Designing a minibinder against a PfkB family carbohydrate kinase

The target was a PfkB family carbohydrate kinase from Companilactobacillus.

Target sequence: MKILSFGEVMLRLTVPEHMLLEQSDTVRMSTVGTGVNLLGSLSHLGYQTKILTQVPDNSLGKKVAADLRKLGISDECVEYSGNHLGSFFVELGYGSRPERVIYQDRLTSSFCQAEQMNMILKQCLKM

Starting binder sequence: SNKGKPIVVIAFSKSEKKLKKAVVKSMKEVIKELGLDAEVHEDVTEEEIKEIKKDYPDIAKELIKLKKKVKYLVIVIIFN

Co-folded model of the target and the binder:
């Protein structure tokens, strides 16, 4: 059984401990996205997993792809193109203070993403 | 081998309804163009996940966990 997930992968930038973003000089980087946890868990159980996505053709794309491979997720259907990787900051919740997410560049979805999506889907599903 | 029956899993938040529609449309177009025999579940139900549980209980468990976190869970089952 092969499990595929299609979607954007993003860089999650977590502020340490109970700090606010303006109080910290550091963040912890992690790769997240639709189905990444699902695929990582299933890969650990021995299933073949692939992610169908697009990442920038730069060091950020390489970082994301490396993280996916560390989780046992195949990157053979990852398209390297453009220069944009979605990202967001997280301030963790504490007591009555809720978790807060601060998105950056979230509004970049466009008609062009749909055309890239068709190309990625065709290429991967022909296999 | 396990080459013959992939499952595609796609998840969307409440704010991604427009994107979900575009992705589902693209998936259906690609299925038709490639002549694939597939079922598209645009928001999979617990009943449909129970069918997966019969043969793949660990996959069903992970799908249930994901469904609790997202607004829409799209599943495409491809029959070669």
């Amino acid at each position: 059984m092969k499990i595929l997930s299609f979607g954007e992968v993003m860089l999650r930038l977590t502020v340490p401990e109970h700090m606010l973003l303006e109080q910290s000089d550091t963040v912890r980087m992690s790769t997240v996205g639709t189905g990444v946890n699902l695929l990582g868990s299933l890969s650990h159980l021995g299933y073949q997993t692939k992610i169908l996505t697009q990442v920038p053709d730069n060091s950020l794309g390489k970082k994301v792809a490396a993280d996916l491979r560390k989780l046992g997720i195949s990157d053979e259907c990852v398209e390297y193109s453009g220069n944009h990787l979605g990202s967001f900051f997280v301030e963790l919740g504490y007591g009555s203070r809720p978790e807060r997410v601060i998105y950056q560049d979230r509004l970049t979805s466009s008609f062009c993403q749909a055309e890239q999506m068709n190309m990625i889907l065709k290429q991967c599903l022909k296999m | 081998s396990n080459k013959g029956k992939p499952i595609v899993v796609i998840a969307f938040s409440k704010s991604e309804k427009k994107l979900k529609k575009a992705v589902v449309k693209s998936m259906k177009e690609v299925i038709k163009e490639l002549g694939l025999d597939a079922e598209v579940h645009e928001d999979v139900t617990e009943e449909e996940i129970k069918e997966i549980k019969k043969d793949y209980p660990d996959i069903a468990k992970e799908l249930i966990k994901l469904k609790k976190k997202v607004k829409y869970l799209v599943i495409v089952i491809i029959f070669n």

All structures and effects on binding described here came from modelling, and none has been tested by experiment.

The first candidate made the edits M27->A + V30->I in the binder's first helix. M27 lay against the target's L121, and V30 against its N118, L121 and K122. Predicted binding was about the same, so the starting design remained the baseline, the design on which further edits were made. I30 kept valine's partners, while A27 had no lasting contact. The larger isoleucine may have made up for the missing methionine, or neither edit mattered much.

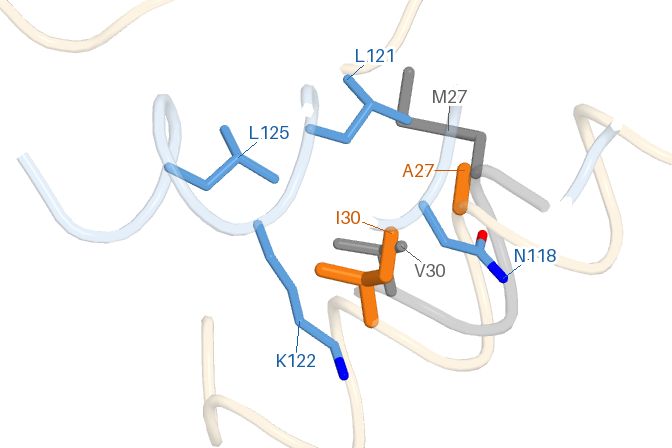
M27->A + V30->I are shown near target N118, L121, K122 and L125, with old side chains in gray, new ones in orange and target residues in blue. The close-ups each come from a single predicted structure, whose polar contacts are dashed; the description keeps to bonds found in a majority of the models.

Over in the binder's third helix, L63->I changed a leucine that rested on the target's L38. The modelled interaction hardly changed, and the baseline stayed. Isoleucine only grazed L38, and binder V9 lost its contact there too, which suggests that neither contact contributed much.

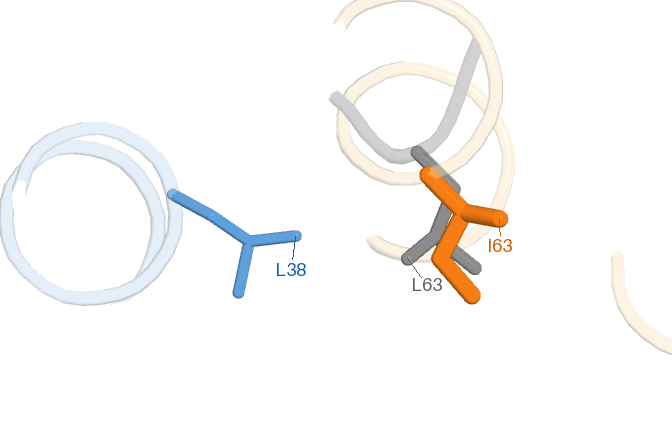
L63->I is shown beside target L38.

Next came I7->L + I10->M, in the binder's first strand. I7 touched the target's M1 and I3 and made backbone hydrogen bonds with its K2 and L4, while I10 sat against target F6. The pair was predicted to improve binding and became the baseline. Both new residues kept the same partners, so the contacts do not explain the gain. Side chains with more freedom than isoleucine may have fitted this hydrophobic surface better, but neither edit was tried alone.

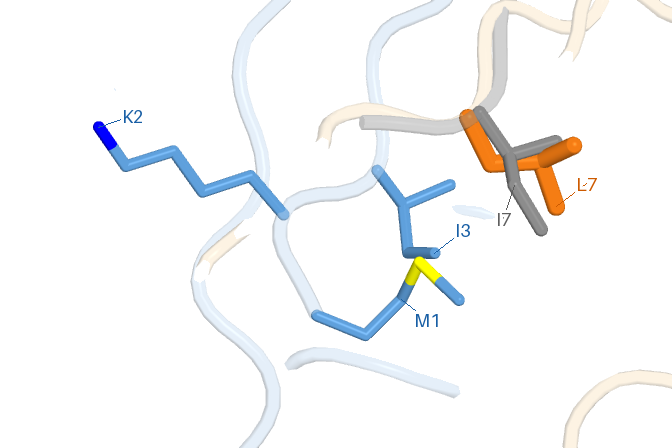
I7->L is shown with target M1, K2 and I3.

On the same strand, P6->Q replaced a proline that only brushed the target's K2 and L4. The result was a predicted gain, and the edit was carried forward. Glutamine settled against both residues, and binder K5 reached target M1, although contacts were lost elsewhere. Proline is short and suits a strand poorly, so glutamine probably offered both more reach and an easier backbone geometry.

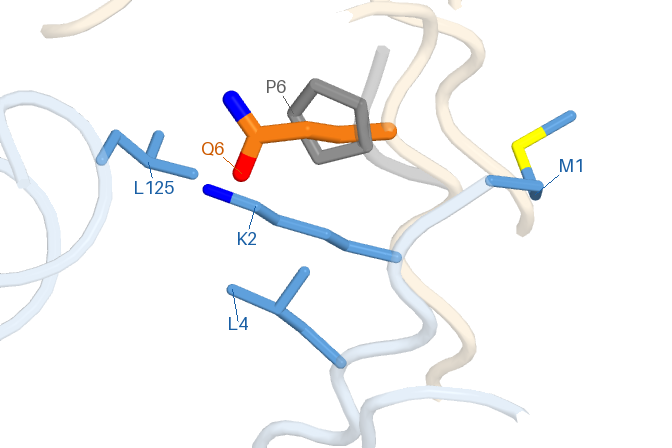
P6->Q is shown among target M1, K2, L4 and L125.

The candidate Y56->Q + D58->I altered a binder loop and the third helix. Y56 had touched the target's M1 and Y47; D58 had leaned on its L45 and Y47, with a hydrogen bond to that tyrosine. Predicted binding held roughly level, and the edits were left behind. Q56 still met M1, but I58 only skimmed target L42, L45 and Y47. Hydrophobic contacts regained elsewhere may have offset the lost bond.

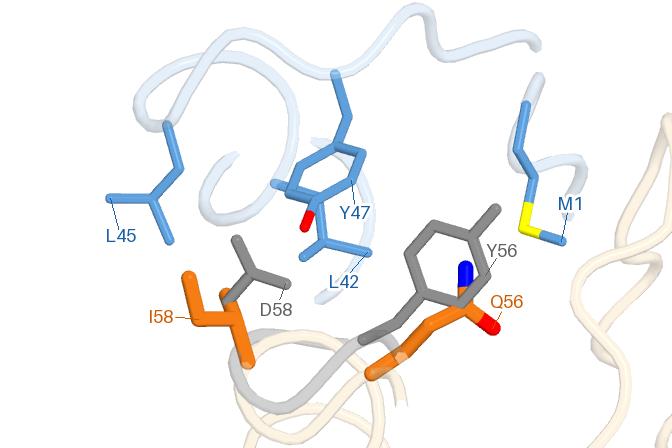
Y56->Q + D58->I are shown with target M1, L42, L45 and Y47.

E16->G + V23->S paired a loop edit with one in the first helix. The binder's E16 had been in marginal contact with target R106, and V23 had rested on target F6 and M117. The modelled interaction got stronger, making this the new baseline. G16 had no stable partner and S23 kept only F6, but elsewhere the backbone of binder A11 gained a hydrogen bond to target T34, and binder L7 and L34 met target M1 and L125, respectively. Perhaps a looser loop and a smaller side chain let the binder seat itself better, though their shares cannot be separated.

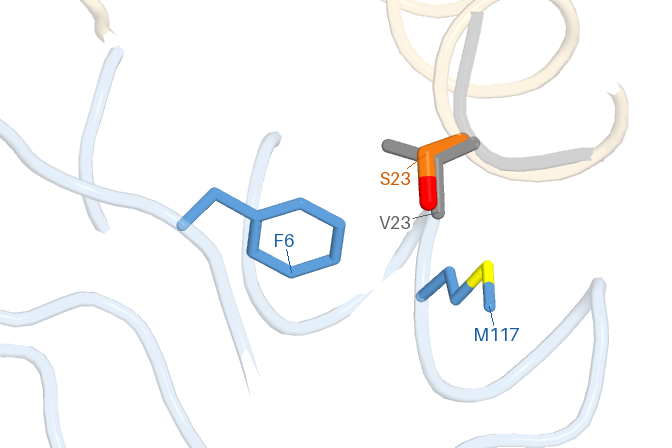
V23->S is shown next to target F6 and M117.

With Q6->E, a negative charge went onto the strand position that lay against the target's K2 and L4. There was no appreciable change in predicted binding, so glutamine stayed. Glutamate touched the same residues and formed no salt bridge with the lysine. Shape therefore seemed to count for more than charge here.

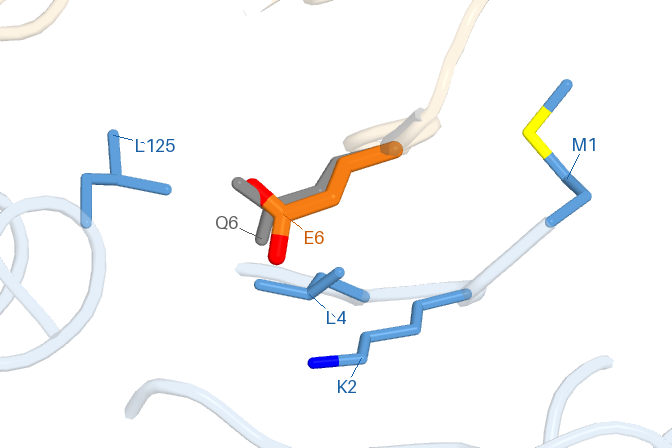
Q6->E is shown with target M1, K2, L4 and L125.

L7->Y + V9->F put aromatic rings on the binder's first strand. L7 had contacted target M1 and I3, and both positions had backbone hydrogen bonds to the target's strand. This was predicted to impair binding, and the baseline was kept. Those bonds survived, and F9 even reached target I3 and L38. However, binder K5 lost its backbone bond to target K2, and binder I59 came away from I3. One or both rings may have crowded their neighbours.

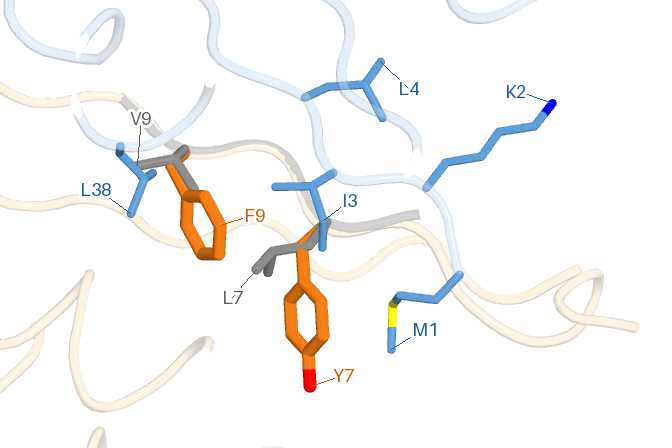
L7->Y + V9->F are shown against target M1, K2, I3, L4 and L38.

The next candidate was V30->M + Y56->M. In the first helix, V30 had sat among target N118, L121 and K122, while the loop residue Y56 had touched target M1. A predicted loss followed, and neither edit was kept. The methionines retained those partners, and M56 added target Y47. Other contacts shifted in both directions, and the bond from binder A11 to target T34 disappeared, hinting that the binder had been nudged out of its earlier fit.

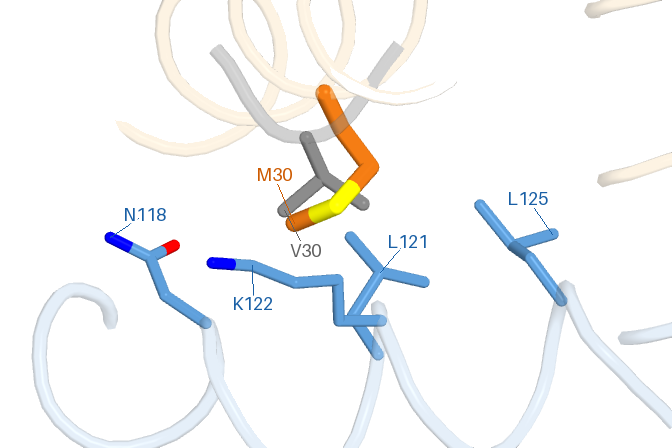
V30->M is shown with target N118, L121, K122 and L125.

M27->R + L66->W changed two binder residues that faced target leucines: M27 in the first helix met L121 and L125, and L66 in the third met L38. The modelled interaction got far weaker, and the baseline stood. No reliable pose emerged, so there were no new contacts to interpret. Burying a charge among leucines is generally costly, and tryptophan may have been too large for its site; either could have been responsible.

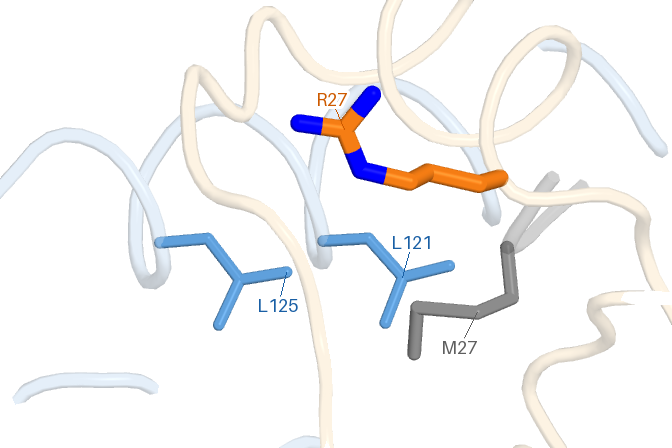
M27->R is shown near target L121 and L125, with the variant laid onto the earlier design's pose.

In the first helix, L19->R replaced a leucine that scarcely reached the target's M117. Predicted binding came out much as before, and the edit was not adopted. Arginine formed a salt bridge with target E8, while binder S23 lost touch with target F6. Salt bridges near water often yield little, because both charges are already well solvated, and that may have applied here.

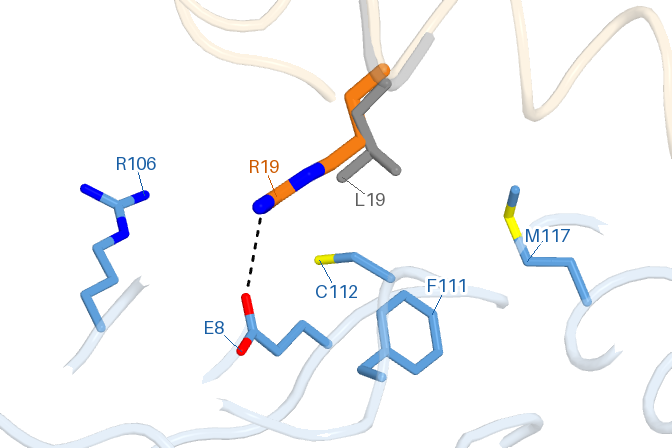
L19->R is shown with target E8, R106, F111, C112 and M117.

Along the same helix came S23->A + V30->I. S23 had touched target F6, and V30 had contacted target N118, L121 and K122. Together the edits were predicted to impair binding, leaving the baseline in place. A23 made no persistent contact and I30 lost N118. The hydrogen bonds from binder E29 to N118 and from binder A11 to target T34 also went, which may explain the result. Since V30->I had appeared earlier in a neutral pair, it cannot simply take the blame.

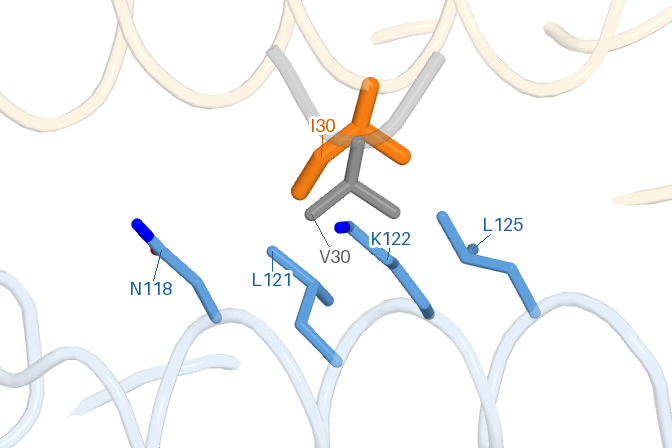
V30->I is shown beside target N118, L121, K122 and L125.

A11->H enlarged a residue of the first strand whose backbone was hydrogen bonded to the target's T34. The outcome was a predicted loss, so alanine stayed. Histidine made hydrogen bonds to target S5, T34 and the backbone of G35, yet binder V9 lost its bond to S5 and binder L34 left target L125. Making room for the ring apparently cost more than its new bonds returned.

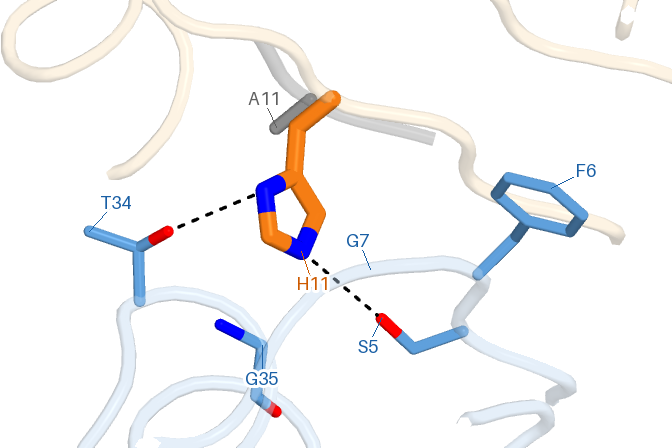
A11->H is shown among target S5, F6, G7, T34 and G35.

S26->Y + I78->W involved the binder's first helix and third strand. S26 had touched target M117 and hydrogen bonded to N118, and I78 had rested on target L125. The modelled interaction weakened, and the pair was dropped. Y26 spread across M117, N118 and L121 and bonded to the M117 backbone, while W78 kept L125. Binder S23 and M27 lost target F6 and L125, respectively, so the added bulk may have displaced existing packing.

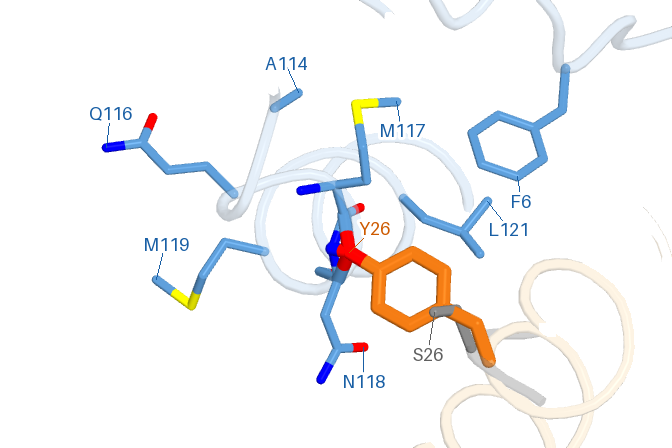
S26->Y is shown with target F6, M117, N118, L121 and their neighbours.

In A11->V + V30->T, the strand alanine had made a backbone bond to target T34, and the helix valine had nestled against target N118, L121 and K122. Binding was predicted to suffer, and the baseline was unchanged. V11 touched T34 and paired with the backbone of target F6, but T30 and binder E29 both lost N118. A polar hydroxyl may have suited position 30 poorly, or valine may have shifted the strand.

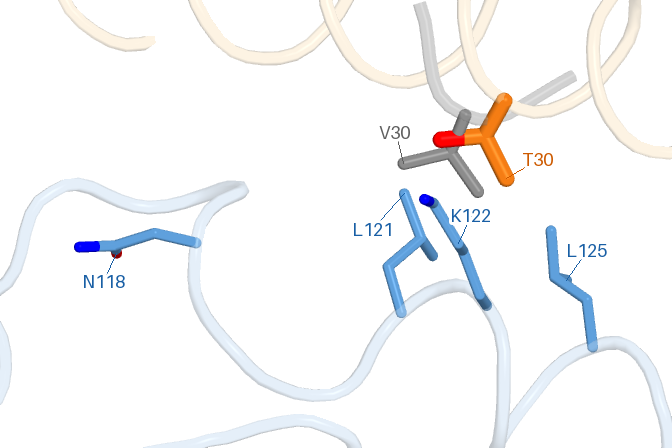
V30->T is shown near target N118, L121, K122 and L125.

L66->Q + I78->W changed the third helix's leucine on target L38 and the third strand's isoleucine on target L125. The predicted loss was large, and neither edit went forward. W78 still met L125, but Q66 made only glancing contact with target G35 and L38. Tryptophan at 78 had been part of a smaller loss earlier, so removing the hydrophobic cover from L38 was a plausible cause, though it was never tested alone.

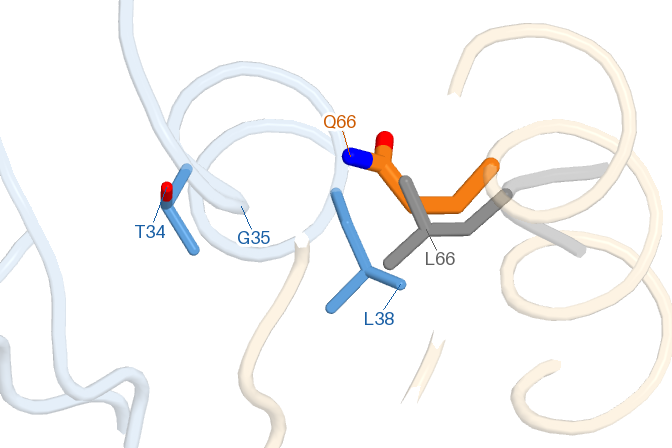
L66->Q is shown with target T34, G35 and L38.

The best design overall thus carried P6->Q + I7->L + I10->M + E16->G + V23->S. It was predicted to bind far better than the starting design, and its interface was modelled with confidence.

Final binder sequence: SNKGKQLVVMAFSKSGKKLKKASVKSMKEVIKELGLDAEVHEDVTEEEIKEIKKDYPDIAKELIKLKKKVKYLVIVIIFN

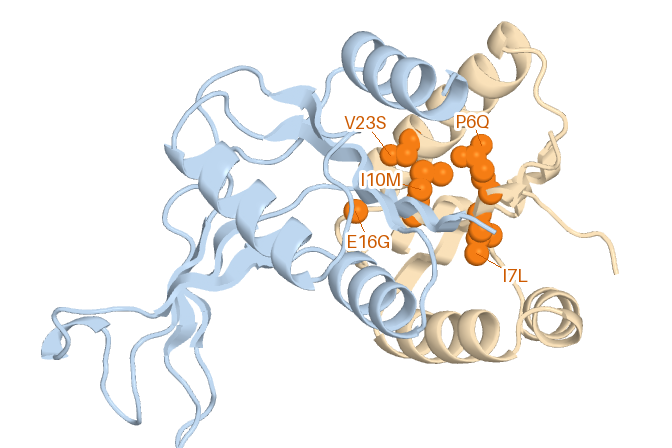
The whole final complex is shown with the target in pale blue, the binder in pale orange and the side chains that differ from the start as orange spheres.

So what does this target want from a binder? The predictions favored a strand, at binder positions 5 to 9, whose backbone paired with target K2, L4 and F6. They preferred glutamine or glutamate to proline at binder position 6, leucine and methionine as a pair at 7 and 10, and a small alanine at 11 beside target T34. Glycine at 16 and serine at 23 were likewise favored together.

Around that strand, the favored design covered target L121 and L125 with hydrophobic residues: M27, V30, L34, L36 and I78. Its polar S26 and E29 bonded to target N118, and its E33 paired with target K122. In the third helix, binder D58, I59 and E62 lay against the target's L42 and Y47 region, and L66 covered target L38.

The predictions argued against extra bulk at binder positions 7, 9, 11, 26 and 78, and no replacement for V30 came with a gain. The largest predicted losses involved replacing L66, once alongside a charge at 27. Most of those warnings came from paired edits, but the pattern recurred: new contacts often brought no predicted benefit when they came at the expense of the existing fit.